Engineer: The target is IgE-binding protein from Pleosporales: MPTPSFTAHHHAASTAFRATQPPNPSIKLNVYILTSTLAIIPKPQTSSKMKTSVAFSALFANAMAQGYFGVMSARSASPVHLLPLEANGGHFFLSGENSAHCPSELGEEVCAAYPGNGTVLAGGEGTLSLGVVVPGGQQIYVAPDGALSYTQPHSVYKPEGSVVEGWSRTEGEALGQLSFSDGLVACPTVEGKPWQVYGQLPGLELSPDCLGFSAITVNTTGAVAWEY

The starting nanobody, numbered sequentially along its chain, is: QVQLQESGGGLVQAGGSLRLSCAASGNISSIKTSGWYRQAPGKERELVAGIFSNGATEYADSVKGRFTISRDNAKNTVYLQMNSLKPEDTAVYYCAVSTRYLGLSEEYFDYWGQGTQVTVSS

The predicted pose of the binder on its target:
């Protein structure tokens, strides 16, 4: 009997059932951290050994300070140059509307802080997510057909074989770059409509009409939508 | 509502310089992105330069190294410094602003100035 082969290293982690199970509310706090603070390791001499403490704090601060950013396409002399990446209807497009939504039951004051005037992302160190404030967040993935996609609010569902890893982000002074393993392309849809974004996957053939682009990042101060 | 007032256009010899200004008034706190576009006779309007709320800038290839966009937040004014001007820079220049924080596509700009003529003579 041949073993069912997932073949990709990160595929082994994604055999979750498709049923929407409630998340386990066992995230009461990392009690481990509280216990560790009880067993206080004597602070290393604070004199000249800043390297270890600073590196640890810097790494932790960098992870906490990983901010929000928007993405703009770059491909000179093409229809997909300098267009914003927008989350719409579970997929991503260059230009067009986004599906930002703030539930009215939160009230006008809360929703005024989330006007949905763009699509904001977070992460880019291995994984990628939308920059949102809806509980549970919204994770970005590349579907098996290559479509750049994101989870619905309150759901972890992704089609079997979706790729969540392979993202990297570099920062410049004012602009950065977001990369996916084998690259990003935009594919035409209907004339006059925004082009749809795909991630390239090994062995997947996308239309020859698709154009590769560089994803330029522009830092933002926070989420601008409750959810997408 | 945002109002934009442009100034600084005119006639200049090739190789010369001009500085365009775009002063914004009204609901200026809503402005996230500003840009300059131009339209030469018989051509479509094209992006010249843009500046985002975080200060990042982008330029059309035809003007890189010669033009500089900048912003003075105290005066609510966006500038376009145009150096080493060429006859092909002759156009009507438009200032535009958007309440969206990203994207330089024309459709995202909510408010436009009236345009100012720049003529570069050889």
């Amino acid at each position: 009997m041949p073993t069912p082969s997932f073949t990709a290293h990160h595929h082994a982690a994604s055999t979750a059932f498709r049923a929407t199970q409630p998340p386990n509310p066992s995230i009461k706090l990392n009690v481990y951290i509280l216990t560790s603070t009880l067993a206080i390791i004597p602070k290393p001499q604070t004199s000249s050994k800043m390297k270890t403490s600073v590196a640890f704090s810097a790494l932790f601060a960098n992870a906490m300070a990983q901010g929000y950013f928007g993405v703009m396409s770059a491909r000179s002399a093409s229809p997909v140059h300098l267009l914003p990446l927008e989350a719409n209807g579970g997929h991503f497009f260059l230009s067009g509307e986004n599906s930002a939504h703030c539930p009215s039951e939160l009230g006008e004051e809360v929703c005024a802080a989330y006007p949905g005037n763009g699509t904001v992302l977070a992460g880019g160190e291995g994984t990628l997510s939308l920059g949102v404030v809806v509980p549970g967040g919204q994770q970005i993935y590349v579907a098996p057909d290559g479509a750049l996609s994101y989870t619905q609010p309150h759901s972890v569902y992704k089609p079997e074989g979706s790729v969540v890893e392979g993202w990297s982000r570099t920062e410049g002074e004012a602009l950065g770059q977001l990369s996916f393993s084998d690259g990003l392309v935009a594919c035409p849809t209907v004339e006059g409509k925004p082009w749809q974004v795909y991630g390239q996957l090994p062995g997947l053939e996308l239309s020859p009409d698709c154009l590769g682009f560089s994803a330029i990042t522009v830092n933002t101060t926070g989420a601008v939508a409750w959810e997408y | 509502q945002v109002q934009l007032q442009e100034s600084g256009g005119g006639l200049v010899q090739a190789g010369g310089s001009l500085r365009l200004s775009c002063a914004a008034s009204g609901n200026i706190s809503s402005i996230k992105t500003s840009g300059w576009y131009r339209q030469a006779p018989g051509k479509e309007r094209e992006l010249v330069a843009g500046i985002f709320s975080n200060g990042a800038t982008e330029y059309a290839d035809s003007v890189k190294g010669r033009f500089t966009i900048s912003r003075d937040n105290a005066k609510n004014t966006v500038y376009l410094q145009m150096n080493s001007l060429k006859p092909e820079d002759t156009a009507v220049y438009y200032c535009a602003v958007s309440t969206r924080y990203l994207g330089l596509s024309e459709e995202y700009f909510d408010y436009w100035g009236q345009g100012t003529q720049v003529t570069v003579s050889s």

Analyst: All structures and binding effects here are computed, not measured.

Engineer: What does R100K/Y101Q/S105R do in the binder's CDR3?

Analyst: It is predicted to be severely damaging. Tyr101 originally rests against the target's Asn117, Thr220 and Val224, while Arg100 and Ser105 only graze the surface. Losing the ring may matter, but the variant has no reliable placement and no mutation is isolated.

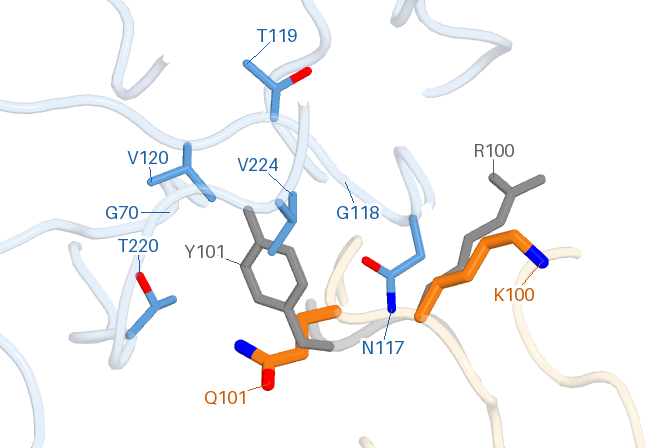
Y101Q and R100K overlaid on the earlier pose near target Asn117, Thr220 and Val224, with old side chains gray, new ones orange and target residues blue. The close-ups each come from a single predicted structure, whose polar contacts are dashed; the description keeps to bonds found in a majority of the models.

Engineer: And N54Y/T99L/S105F?

Analyst: That is a far poorer predicted binder, with no convincing docking. In the working design, still the starting sequence, CDR2's Asn54 hydrogen-bonds to the target's Ala174 backbone, and CDR3's Thr99 uses its backbone to bond with target Asn117. Three bulkier side chains might crowd these contacts.

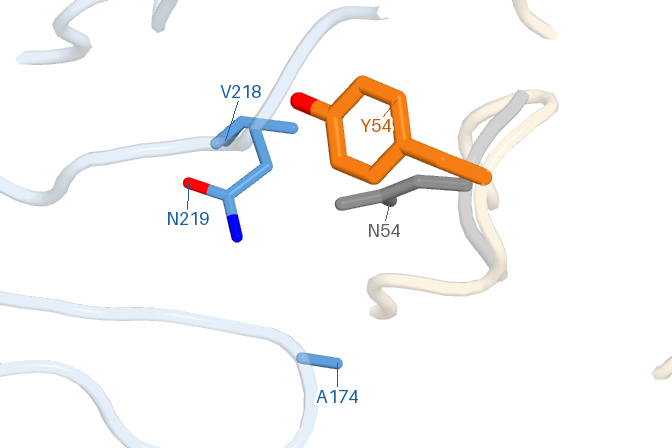
N54Y overlaid on the earlier pose beside target Ala174, Val218 and Asn219.

Engineer: What about N54S alone?

Analyst: It underperforms in silico. The hydrogen bond to the target's Ala174 disappears, the binder shifts, and Ser54 merely brushes target Val218 and Asn219. Serine is polar but probably too short to replace asparagine's amide.

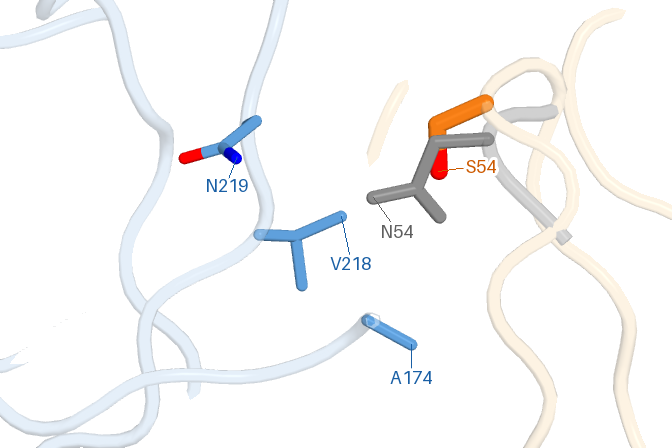
N54S with target Ala174, Val218 and Asn219.

Engineer: How does E107K in CDR3 fare?

Analyst: The charge reversal is computed to be strongly unfavorable. Glu107 lightly touches the target's Ser95; lysine does too, also skimming Leu83. The binder moves, and its Ser105 even gains a backbone hydrogen bond with target Leu82, so the contacts don't explain the loss.

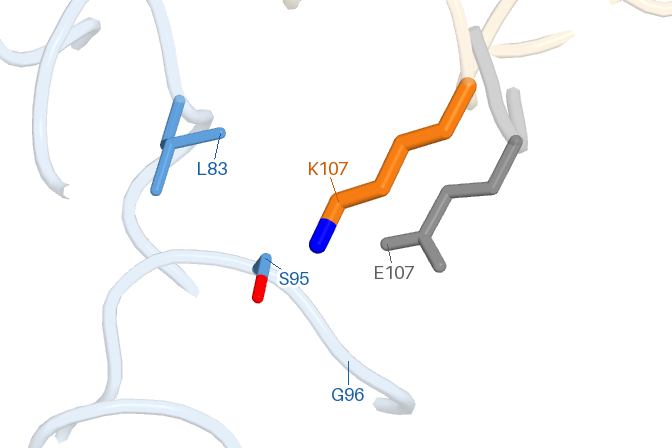
E107K with target Leu83, Ser95 and Gly96.

Engineer: Take F52Y/G103Y/Y108F next.

Analyst: It is predicted to destabilize the complex greatly, leaving no dependable pose. CDR2's Phe52 lies on the target's Met72 and Val218, a greasy patch that may dislike a hydroxyl. In CDR3, Gly103 sits near target Pro84, perhaps without room for a ring, while Tyr108 leans on Pro84 and Ser95 and bonds to the Gly96 backbone. Any of the three mutations could be responsible.

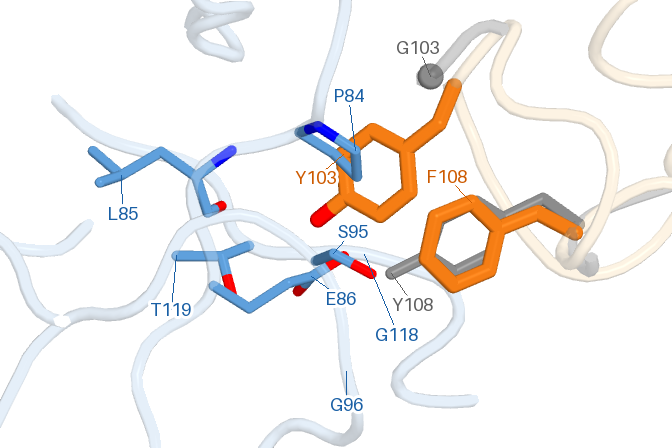
Y108F and G103Y overlaid on the earlier pose near target Pro84, Ser95 and Gly96.

Engineer: What happens with K32T/A56F/L102Y?

Analyst: It underperforms badly in silico and finds no clear placement. CDR1's Lys32 hardly reaches target Asn117. However, CDR2's Ala56 fits against target Ala174 and Leu175, and CDR3's Leu102 against Gly70, Val71 and Val218, so the new rings may overfill those sites.

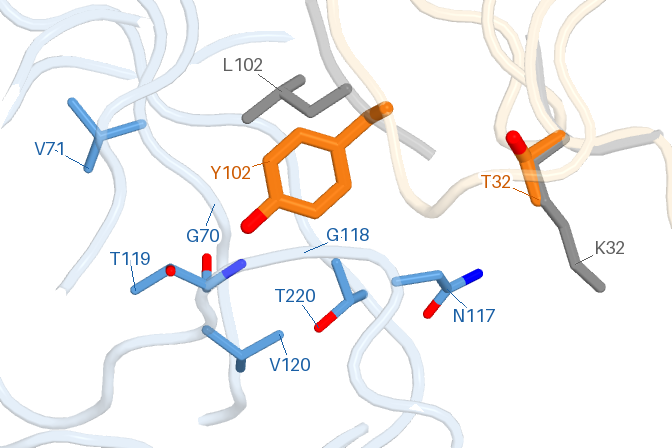
L102Y and K32T overlaid on the earlier pose near target Gly70, Val71 and Asn117.

Engineer: And R100G/L102P?

Analyst: The pair is predicted to be very damaging, with the docking uncertain. Arg100 only skirts the target's Gly96 and Asn117, but Leu102 fills the site by Val71. Glycine adds flexibility and proline restricts the backbone, so together they could distort CDR3.

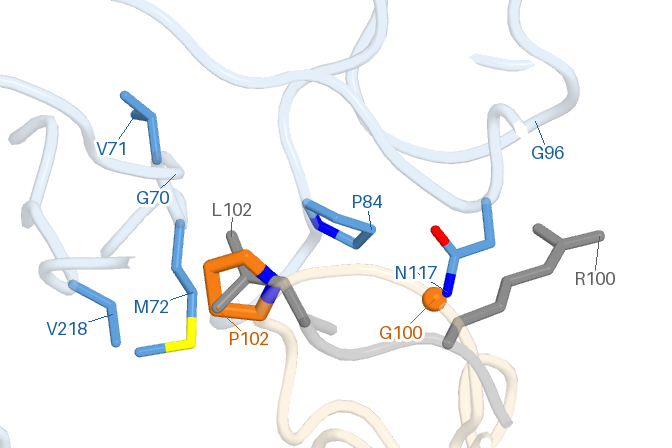
L102P and R100G with target Gly70, Val71, Gly96 and Asn117.

Engineer: What does A56F/E58I give in CDR2?

Analyst: A much poorer predicted binder, without a trustworthy pose. Glu58 originally lies against the target's Leu82, and Ala56 against Ala174 and Leu175. Phe56 has now appeared in two losing variants, though never alone.

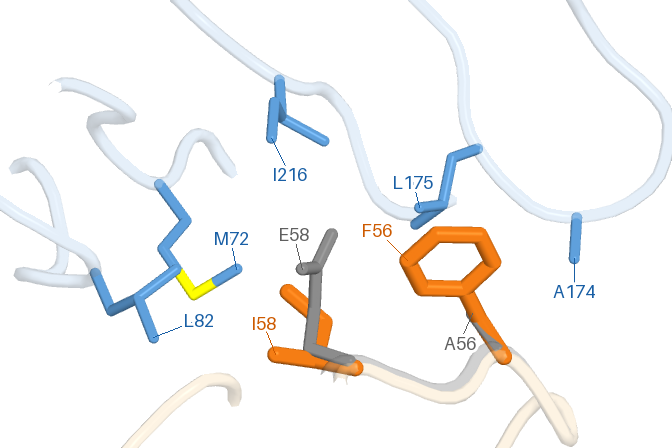
E58I and A56F overlaid on the earlier pose near target Leu82, Ala174 and Leu175.

Engineer: Suppose the step is just E58I.

Analyst: That is computed to be favorable and becomes the working design. The binder shifts, and Ile58 meets the target's Leu175 instead of Leu82. A hydrocarbon side chain plausibly suits this nonpolar surface better than a carboxylate, even though binder Tyr108 loses its contacts with target Ser95 and Gly96. The comparison also implicates Phe56 in the previous step.

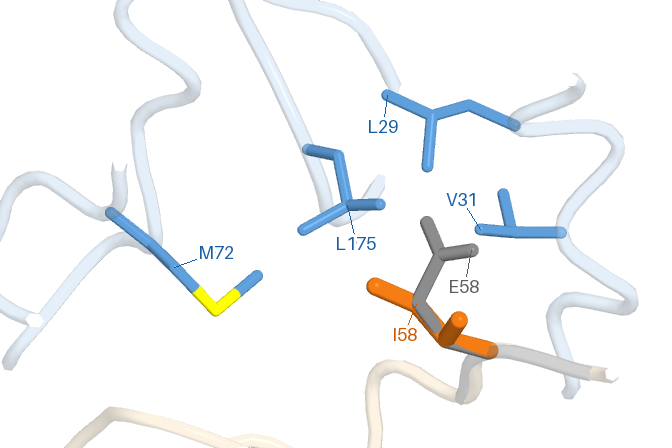
E58I near target Met72 and Leu175, with the old binder overlaid on the new pose.

Engineer: With Ile58 in place, what about A56Y?

Analyst: It is predicted to destabilize the complex sharply. Tyrosine contacts the target's Ala174 and Leu175 just as alanine does, and binder Tyr108 regains its bond to target Gly96. But the pose changes, suggesting that the ring fits only by displacing the binder.

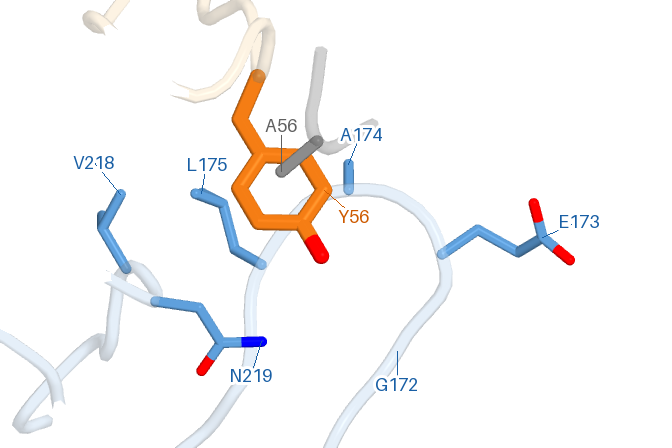
A56Y with target Ala174, Leu175 and Val218.

Engineer: And A56I/Y59R?

Analyst: It falls far below the working design in silico. Ile56 keeps the same target partners, and binder position 59 makes no lasting contact before or after. The binder again shifts, restoring Tyr108's contacts with target Ser95 and Gly96. Crowding at 56 would fit the earlier results, though Arg59 may contribute.

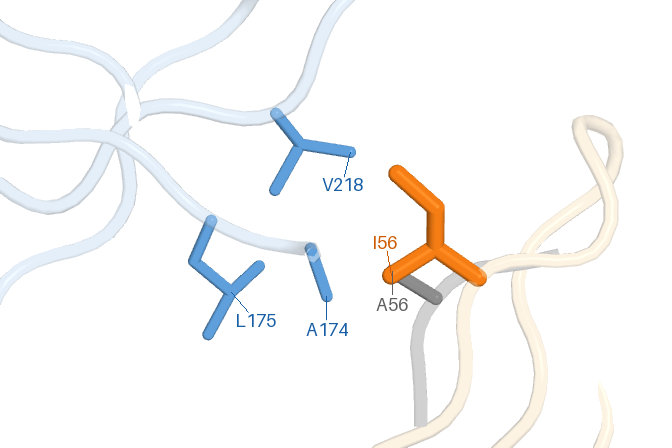
A56I with target Ala174, Leu175 and Val218.

Engineer: How about K32L/G103I/Y108L?

Analyst: This set is computed to be highly unfavorable. Ile103 now presses on the target's Pro84, which Leu108 only grazes where tyrosine sat firmly. Leu32, like lysine, scarcely meets target Asn117. As the binder moves, its Leu104 loses a backbone hydrogen bond with target Leu82, while Ser105 gains a bond there. Bulk at 103 may be prying the loop out of position.

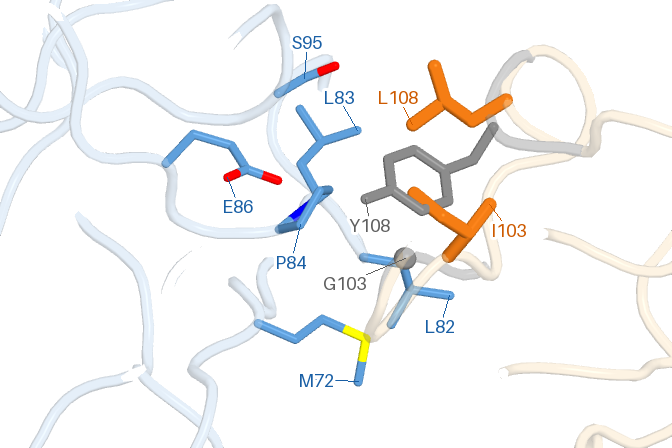
Y108L and G103I with target Leu82, Pro84 and Ser95.

Engineer: What comes of Y59L/T99H/L104H?

Analyst: A poorer predicted binder. His99 preserves the backbone bond to the target's Asn117, and Leu59 stays off the interface. CDR3's Leu104 nestles against target Met72 and Leu82 and bonds to the latter's backbone, whereas the more polar histidine only brushes them. That seems the likeliest cost, despite binder Tyr108 recovering target Ser95 and Gly96 in the shifted pose.

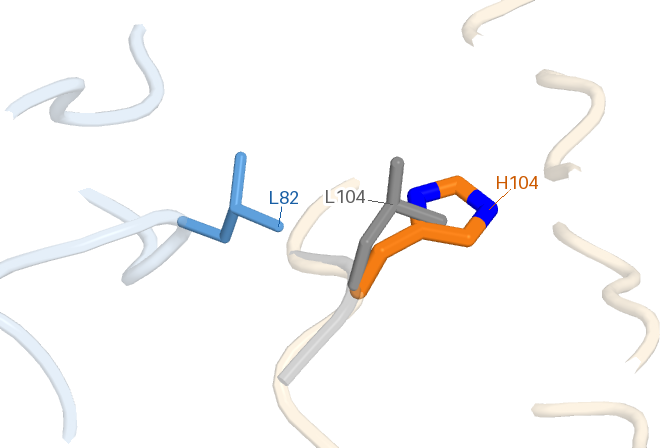
L104H beside target Leu82, with the old binder overlaid on the new pose.

Engineer: And A56G/Y108V?

Analyst: It outperforms the working design in silico, and both mutations carry forward. Gly56 only just touches the target's Ala174, while Val108 retains the contact with Pro84. The binder resettles, adding Phe52 against target Leu175 and Leu102 against Pro84. Smaller side chains may let these neighbors approach, but neither mutation can take the credit alone.

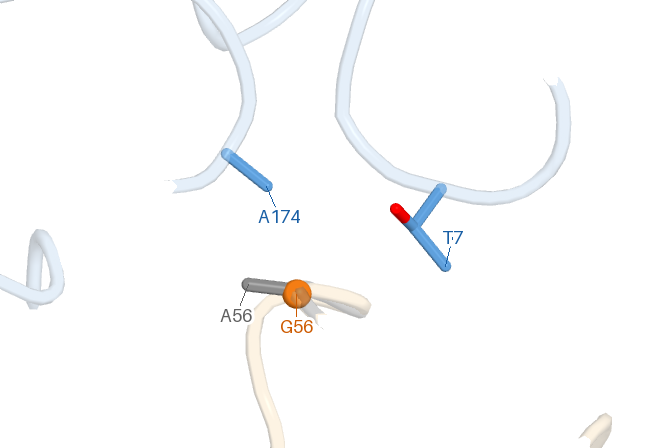
A56G near target Ala174, with the old binder overlaid on the new pose.

Engineer: What does Y59H/Y101I/L102Q do?

Analyst: It is predicted to be advantageous, and all three are kept. Ile101 preserves tyrosine's backbone hydrogen bond with the target's Asn117, but in the adjusted pose rests on Gly118 instead of Asn117 and Val224. Gln102 gives up leucine's packing on target Gly70, Val71, Met72 and Val218, keeps Pro84, and hydrogen-bonds to the backbones of Val71 and Leu85. Its amide may satisfy polar groups that leucine can only cover. His59 has no persistent contact, and the individual contributions are unresolved.

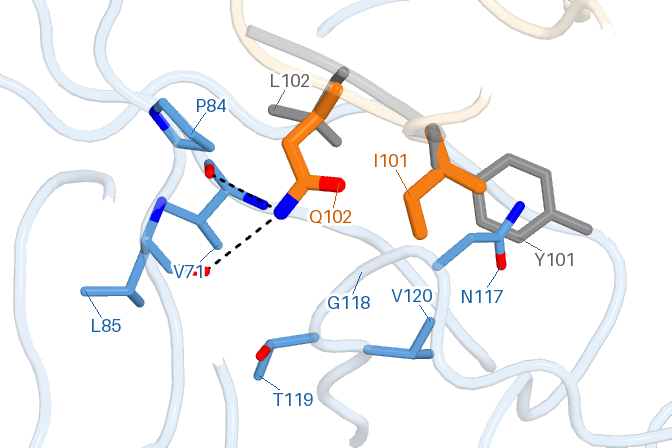
L102Q and Y101I with target Val71, Pro84, Leu85, Asn117 and Gly118.

Engineer: Which design is best overall?

Analyst: The one carrying A56G/E58I/Y59H/Y101I/L102Q/Y108V, a far better predicted binder than the start, with a confidently modelled interface: QVQLQESGGGLVQAGGSLRLSCAASGNISSIKTSGWYRQAPGKERELVAGIFSNGGTIHADSVKGRFTISRDNAKNTVYLQMNSLKPEDTAVYYCAVSTRIQGLSEEVFDYWGQGTQVTVSS

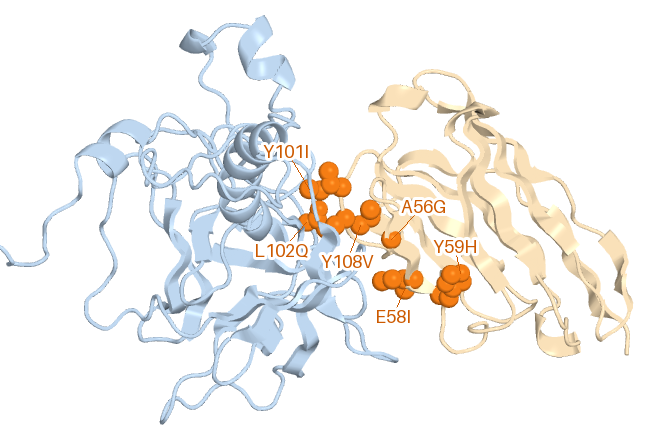
The whole final complex, with the target pale blue, the binder pale orange and side chains differing from the start as orange spheres.

Engineer: So what does this target want from a binder?

Analyst: The predictions favor nonpolar packing combined with hydrogen bonds to the target's backbone. In CDR2, Phe52 and Ile58 cover target Met72 and Leu175, with Phe52 also reaching Val218. Binder position 54 suits an amide long enough to bond with the target's Ala174 and Asn219 backbone, and 56 should stay tiny.

In CDR3, the backbones of Thr99 and Ile101 hold target Asn117, and those of Leu104 and Ser105 hold Leu82, where Leu104 also supplies hydrophobic contact. Gln102 bridges the target's Val71 and Leu85 backbones and, with compact Val108, flanks Pro84. Binder Arg100 forms a salt bridge with target Glu86, and Glu107 bonds to Ser95.

The clearest things to avoid on the binder are aromatic bulk at 56, serine at 54 and lysine at 107. Large residues at 103, histidine at 104, and tyrosine or proline at 102 also look unfavorable, though that evidence comes only from combined mutations.